The target is a MerR family transcriptional regulator from Bacillota.

Target sequence: MVKVGEFSRKSGLSIDTVRYYEKLGLLKPDRSRSRVKNYSEADLEQVKIIIALKKFNLSLQDIQKMFELDRRYDDKNITEAEKFDVITELKFILDKAYAEVLTTENQIKITKAKLEKSINKVNKSLENGGKLI

Starting binder sequence: MFEYYKKELEEKYEKLEKGEDVDIEEVAEIFEEVKDKLSPEEFIRIAFIIFKVLLELLVKAVEEGDEELKERVYKLHGKVRKRFFKAARAMQ

The predicted pose of the binder on its target:
Amino acid sequence: MVKVGEFSRKSGLSIDTVRYYEKLGLLKPDRSRSRVKNYSEADLEQVKIIIALKKFNLSLQDIQKMFELDRRYDDKNITEAEKFDVITELKFILDKAYAEVLTTENQIKITKAKLEKSINKVNKSLENGGKLI
Amino acid sequence: MFEYYKKELEEKYEKLEKGEDVDIEEVAEIFEEVKDKLSPEEFIRIAFIIFKVLLELLVKAVEEGDEELKERVYKLHGKVRKRFFKAARAMQ
Repeated sequence: MVKVGEFSRKSGLSIDTVRYYEKLGLLKPDRSRSRVKNYSEADLEQVKIIIALKKFNLSLQDIQKMFELDRRYDDKNITEAEKFDVITELKFILDKAYAEVLTTENQIKITKAKLEKSINKVNKSLENGGKLI
Repeated sequence: MFEYYKKELEEKYEKLEKGEDVDIEEVAEIFEEVKDKLSPEEFIRIAFIIFKVLLELLVKAVEEGDEELKERVYKLHGKVRKRFFKAARAMQ
């Protein structure tokens, strides 16, 4: 259990980001033993998951939903209709994230090609710049 | 290795979209092979495809009234989801 300053350093999040995740219910610091908020190893593991999933172009809202879906699926009273909904909602979130990654990759490829053309034009111009015309 | 499993799973997804049969045990075998062999990042990318295949298998099982397949999908989905979060945590 650590205070917010050490948690910020260990997690790599700013203190403002830690407070924001807490506000969203993604972190659940303990105050039962102290008036000061204390963050656990479970909170650190949660941040590791959030940071990793953001690399796959998942929004913080999508990640929140994924954690909710995981909890619902593990509920011993879950109905079959709820299981179907969890599986469907998870696929929808991941399809959206996957489509956005492909779009980003295509935009990078296009931008790189444009820059290469511009560099080639500059180099060609420099080679010809020794002529009066 | 990653490209081989990705291609196999993508082919299974395409078959299911066309209404063709895919054996869930083949999907389970791929999961068991990759969960410990691929890097955490590679596994997460494979898991994206596995989740797509599992939803199509679930839809097919519901349409055909195949209760055994439904339960196998639910069980495998649970295993893949737990490993997915484990891989995400391990990327640090």

All structures and outcomes described here are computed predictions, and none has been tested experimentally.

The starting binder serves as the working design, on which each variant is built and against which it is compared. The first design is Y13Q+Y74K. Binder Y13, in helix 1, grazes target K91, while Y74, in helix 4, rests against target K83 and I87 and makes a backbone hydrogen bond with target Y73. Predicted binding is far weaker, and no reliable complex emerges. A lysine beside target K83 could be repelled, but the cause remains open.

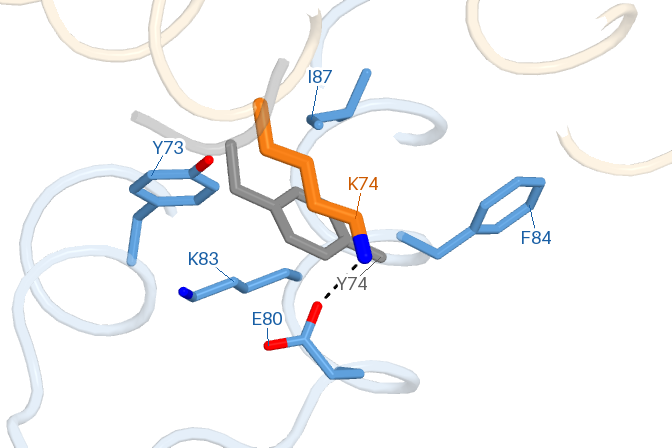
Y74K near target Y73, K83 and I87, with the old side chain in gray, the new one in orange and target residues in blue. In every panel, a dashed line is a polar contact in that particular model; the text follows the consensus of the predictions, so the two can differ.

In V59W+F84W, the original V59 of helix 3 only brushes target F84, and the binder's own F84, in helix 4, lies against target L53 and M66. The pair is predicted to be very harmful. W59 finds no stable partner, and W84 keeps the old contacts. Binder K52 shifts from target K91 to Y98, and binder F51 leaves target L90, suggesting that the added bulk displaces helix 3.

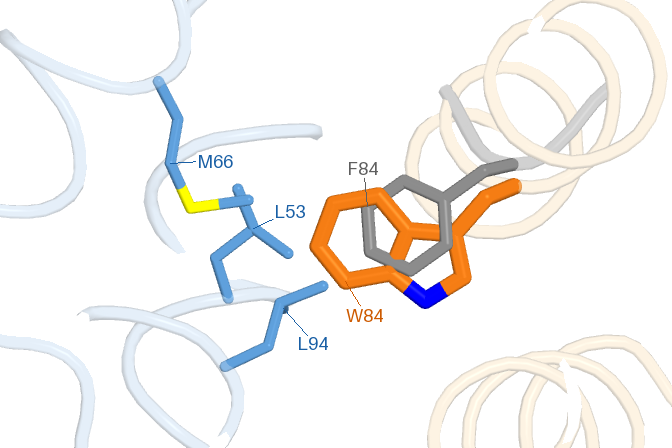
F84W with target L53, M66 and L94.

Y13I+F85H changes the tyrosine near target K91 and a helix 4 phenylalanine that contacts target I49, F67 and D70. This design underperforms badly in silico and cannot be placed on the target with confidence. The smaller, more polar histidine may suit the nonpolar I49 and F67 poorly, although its effect is not isolated.

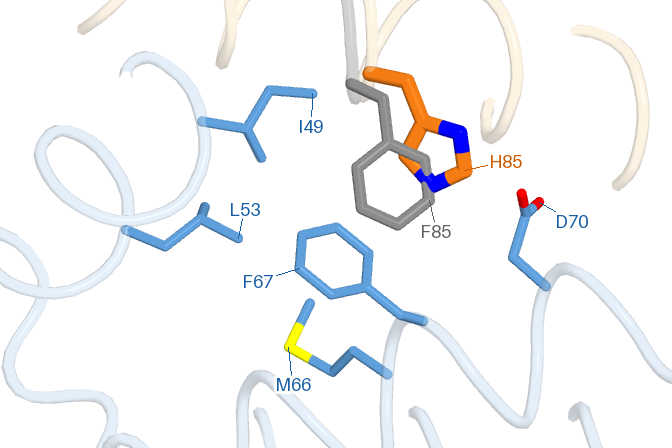
F85H, overlaid on the earlier design's pose, with target I49, F67 and D70.

L58E+F85H combines the same histidine with a mutation in helix 3, where binder L58 touches target F84 and I87. The predicted effect is strongly negative, again with no dependable binding mode. Burying a carboxylate against these hydrophobic residues would be costly, but the histidine could also be responsible.

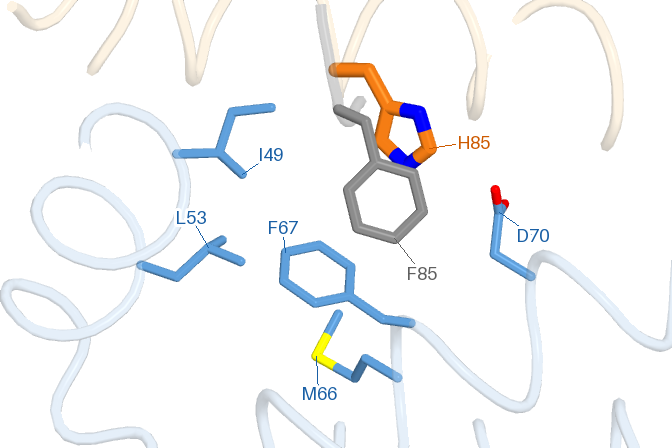
F85H with target I49, M66, F67 and D70.

F84Q+R89N alters the binder phenylalanine against target L53 and M66, along with an arginine that lies along target I49 and forms a salt bridge with E45. Predicted binding is much weaker, and the pose is unresolved. Short of a reliable structure, a plausible explanation is that the amides replace neither the hydrophobic ring nor the positive charge.

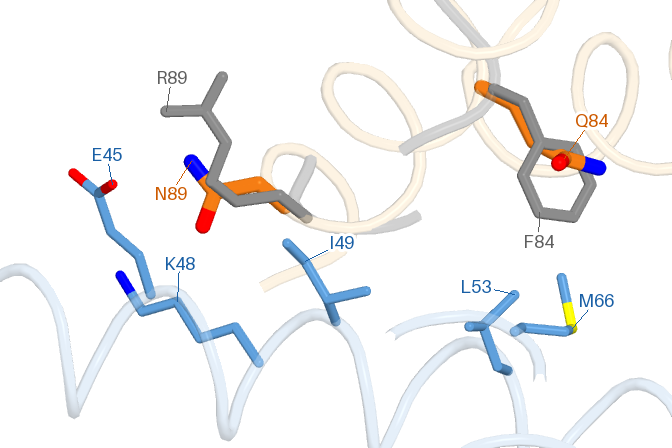
R89N and F84Q with target E45, I49, L53 and M66.

L58I+F84W changes the binder's contacts with target F84 and I87 at one site, and with L53 and M66 at the other. The design falls far short of the working design in silico. I58 retains only target F84, while W84 additionally reaches target L94. Binder F51 and K52 again lose target L90 and K91, as in the other tryptophan design, so the larger ring may be prying helix 3 away.

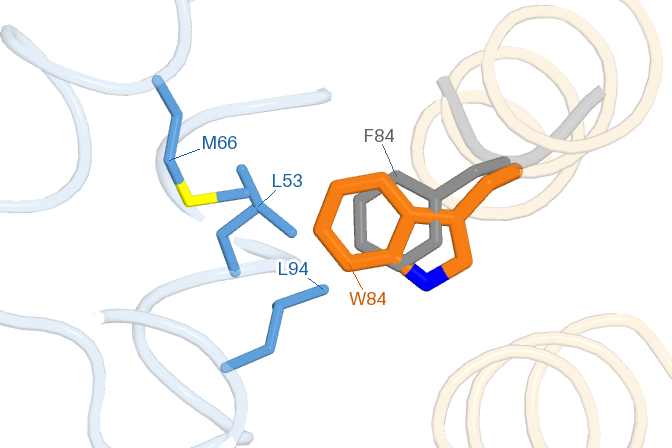
F84W beside target L53, M66 and L94.

Y74F+F85M removes the hydroxyl from the binder ring beside target K83 and I87 and replaces the ring touching target I49, F67 and D70. The combination is predicted to be harmless but offers no gain, and is not kept. F74 preserves the tyrosine's contacts and adds target E80, whereas M85 touches only target D70. The hydroxyl appears dispensable and a flexible nonpolar residue tolerable at 85, though opposing effects could be cancelling.

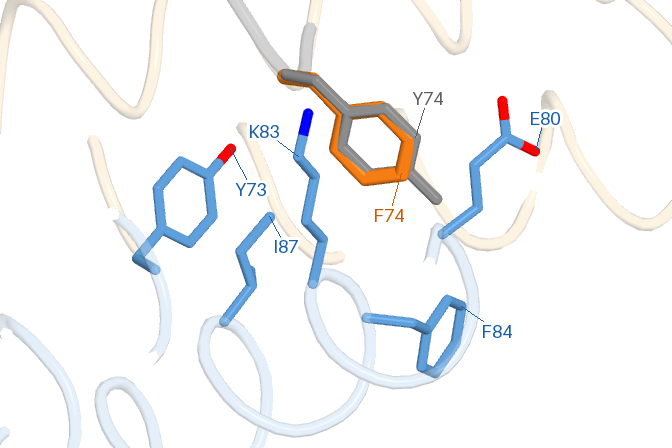
Y74F with target Y73, E80, K83 and I87.

Y74M+A88L pairs another replacement of that tyrosine with a change to the helix 4 alanine facing target I49 and L53. The predicted effect is negative. M74 reaches target E80 but loses I87. L88 adds target A52, yet binder E41 and R45 lose target F56, so the leucine may act as a wedge where the alanine allowed a close approach.

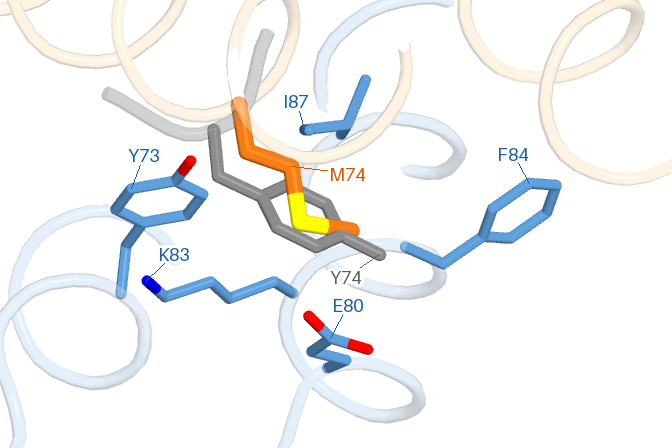
Y74M with target Y73, E80, K83 and I87.

Y74M+M91Y again replaces the ring on target K83 and I87, together with the methionine at the end of helix 4 that contacts target A52 and F56. Predicted binding is weaker. Y91 keeps those partners and adds target K55, while M74 again misses I87. That shared loss hints that a ring fills position 74 better than a flexible chain.

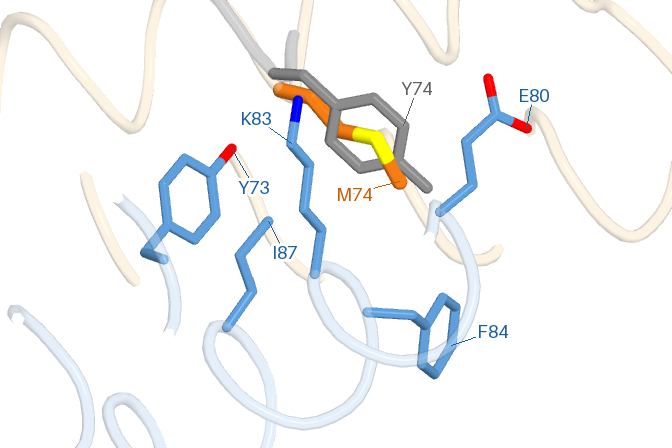
Y74M near target Y73, K83 and I87.

In L55E+F84N, the original helix 3 leucine spans target I87, T88 and K91, and the phenylalanine covers target L53 and M66. The pair is predicted to be severely harmful. E55 touches only target K91, N84 has no persistent contact, and binder R81 no longer lies against target D70. Uncovering the hydrophobic patch opposite position 84 is a likely cost, although the two mutations are not separated.

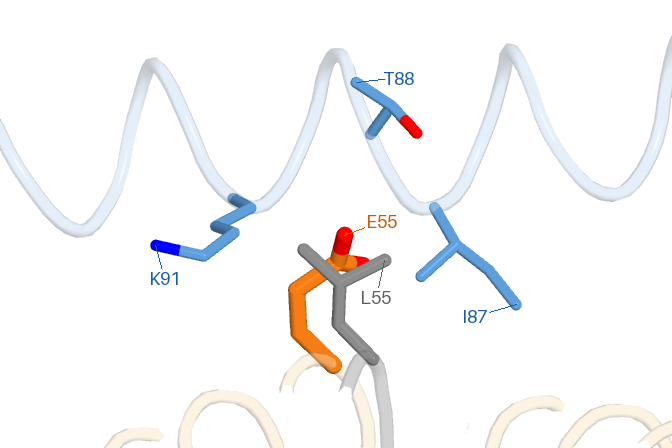
L55E with target I87, T88 and K91.

Y74F+H77F changes residues a turn apart in helix 4, the tyrosine on target K83 and I87 and a histidine touching only I87. It outperforms the working design in silico and takes its place, with both mutations carried forward. F74 again adds target E80, and F77 spreads across target Y73, V86, I87 and L90, although binder F48 loses target Y98. F77 probably contributes by filling a hydrophobic recess that histidine left largely uncovered, but it is not tested alone.

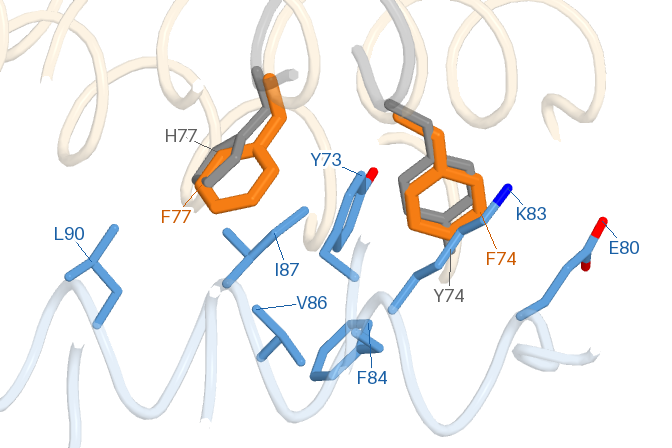
Y74F and H77F with target Y73, E80, K83, V86, I87 and L90.

F77M+A88L replaces the new ring in that recess and the alanine facing target I49 and L53. Predicted binding is far weaker than for the updated working design. M77 keeps target Y73 and I87 but misses V86 and L90. L88 again reaches target A52, while binder F84 loses target L53. Incomplete filling at one site and crowding at the other could both contribute.

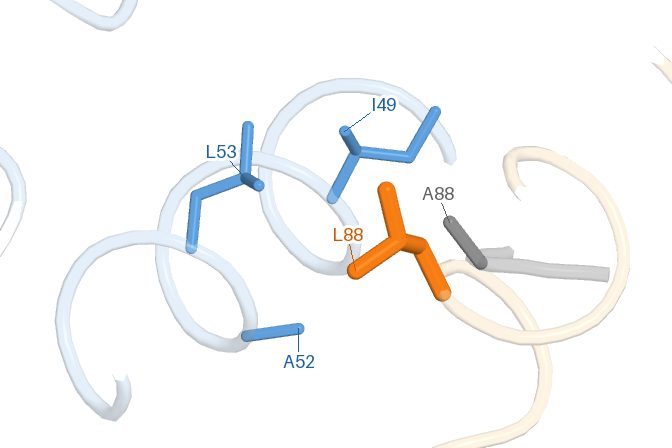
A88L with target I49, A52 and L53.

E67Q+F74E removes a binder charge lying near the like-charged target E80 and introduces one in place of the ring on target E80, K83 and I87. The predicted effect is strongly negative. Q67 makes no lasting contact. E74 forms a salt bridge with target K83 but loses I87 and sits close to E80, so the ion pair seemingly cannot repay the lost packing and new repulsion.

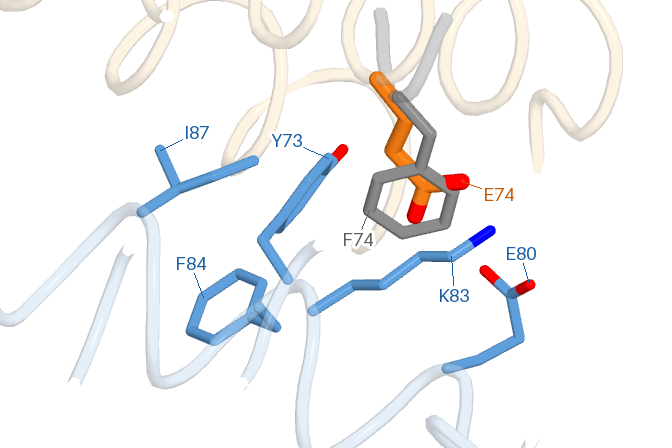
F74E with target Y73, E80, K83 and I87.

F74H+F84M replaces the binder phenylalanines that meet target E80, K83 and I87 and target L53 and M66, respectively. The design underperforms by a wide margin in silico. H74 hydrogen bonds to target Y73 and E80 but leaves I87, and M84 only skims target M66. The salt bridge from binder K70 to target E80 also disappears. The new polar contacts apparently do not compensate for reduced hydrophobic burial.

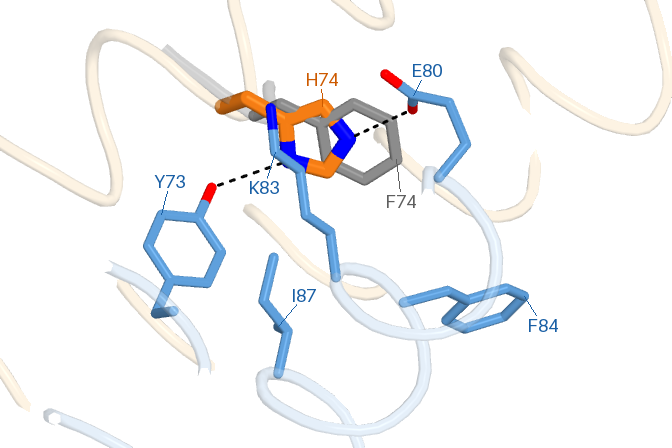
F74H with target Y73, E80, K83 and I87.

Y13G+I44Y changes the helix 1 residue grazing target K91 and a helix 3 isoleucine resting on target F56. These mutations are predicted to be harmful. G13 makes no stable contact. Y44 adds target L53, but binder R45 and F48 lose F56. The tyrosine may crowd its neighbors away from that ring, and glycine may destabilize helix 1.

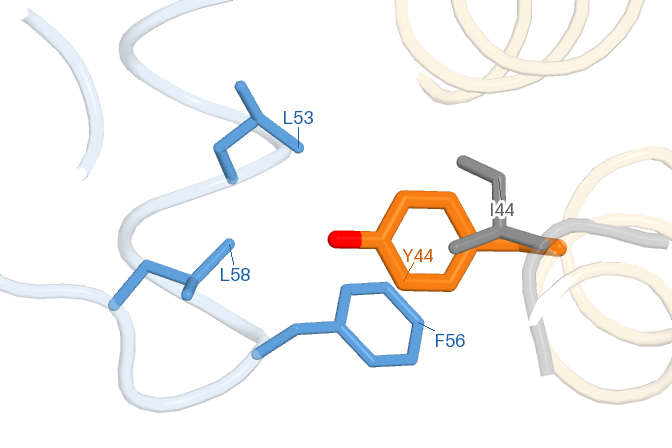
I44Y with target L53, F56 and L58.

F77H+A88V restores histidine in place of the ring touching target Y73, V86, I87 and L90, and enlarges the alanine opposite target I49 and L53. Predicted binding is much weaker. H77 again touches only I87. V88 gains no partner, and binder R89 loses its salt bridge with target E45. The result fits a preference for phenylalanine at 77 and a small residue at 88, without distinguishing them.

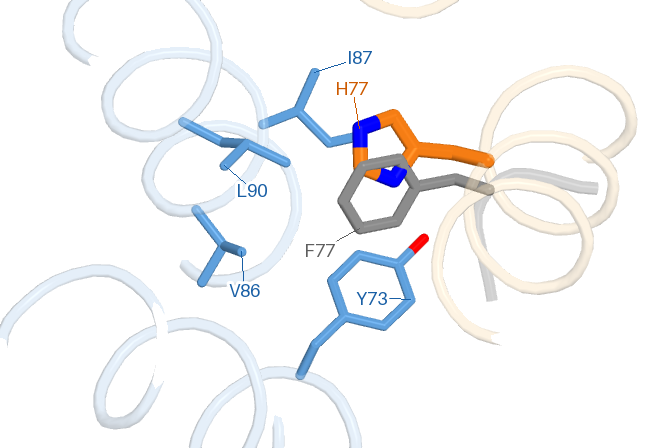
F77H with target Y73, V86, I87 and L90.

V59T+F85H alters the valine at the edge of target F84 and the phenylalanine that now contacts target I49, M66, F67 and D70. The pair is predicted to be highly harmful. T59 stays peripheral, while H85 hydrogen bonds to target D70 and loses the hydrophobic partners. Because methionine was tolerated with similarly sparse contacts, histidine's polarity may matter more than the lost contacts themselves.

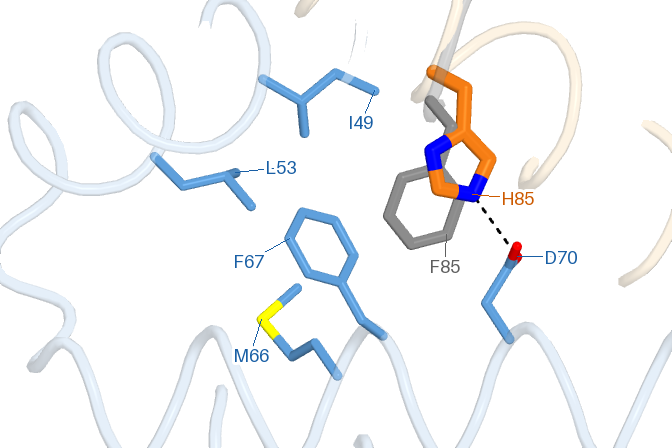
F85H with target I49, M66, F67 and D70.

L55E+F85Y changes the leucine across target I87, T88 and K91 and the same ring on target I49, M66, F67 and D70. The predicted effect is positive, and both mutations enter the working design. E55 loses T88 but lies against I87 and K91, forming a salt bridge with the lysine. Y85 retains I49, F67 and D70 and hydrogen bonds to the backbone of target M66. Each seems to add a polar interaction while keeping much of the packing, though their shares are unknown. The tolerance of E55 here points toward F84N as the main liability in their earlier pairing.

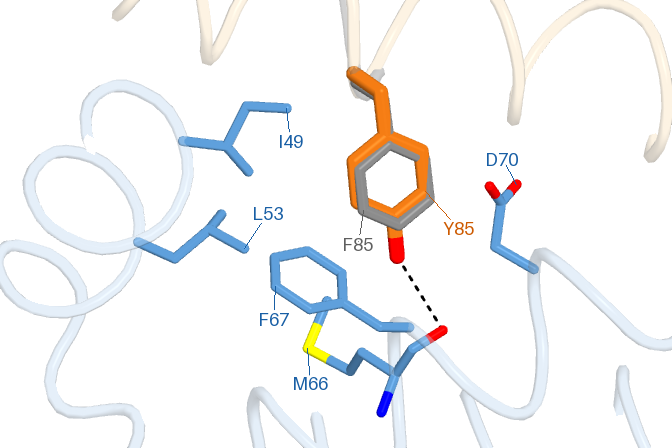
F85Y with target I49, M66, F67 and D70.

This design is the best overall, carrying L55E+Y74F+H77F+F85Y. Its predicted binding is far stronger than that of the starting binder, and its interface is modelled with confidence.

Final binder sequence: MFEYYKKELEEKYEKLEKGEDVDIEEVAEIFEEVKDKLSPEEFIRIAFIIFKVLEELLVKAVEEGDEELKERVFKLFGKVRKRFYKAARAMQ

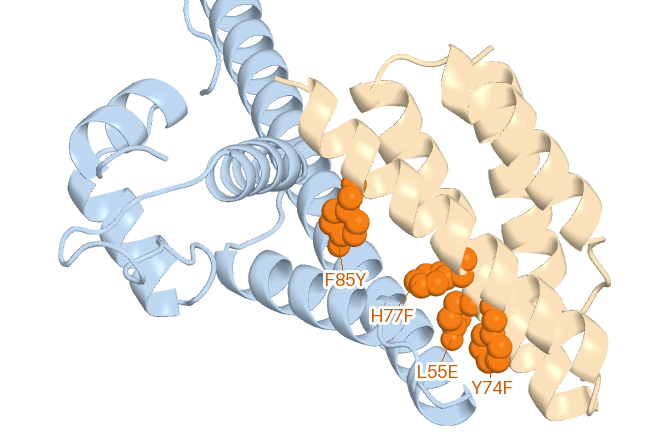
The final complex, with the target in pale blue, the binder in pale orange and side chains that differ from the start as orange spheres.

The predictions favor a binder whose helices 3 and 4 cover the target's hydrophobic surface with closely fitted side chains. On helix 4, they favor phenylalanine at 74 against target K83 and I87, at 77 against target Y73, V86, I87 and L90, and at 84 against target L53 and M66. Position 85 suits a ring that covers target I49 and F67, with tyrosine also reaching the M66 backbone, and position 88 appears best kept small. On helix 3, binder I44, F48, F51 and L58 supply nonpolar contacts to target F56, L94, L90 and I87. Complementary charges flank these patches, pairing binder K52, E55, K70 and R89 with target D95, K91, E80 and E45, respectively, and binder R81 with target D70 and D74.

Since every mutation was tested in a pair, the cautions are inferences. The predictions disfavor lysine, glutamate, histidine or methionine at binder position 74, a retreat from phenylalanine at 77, any tested replacement at 84, histidine at 85 and added bulk at 88. Polar groups appear useful where they supplement hydrophobic packing and costly where they displace it.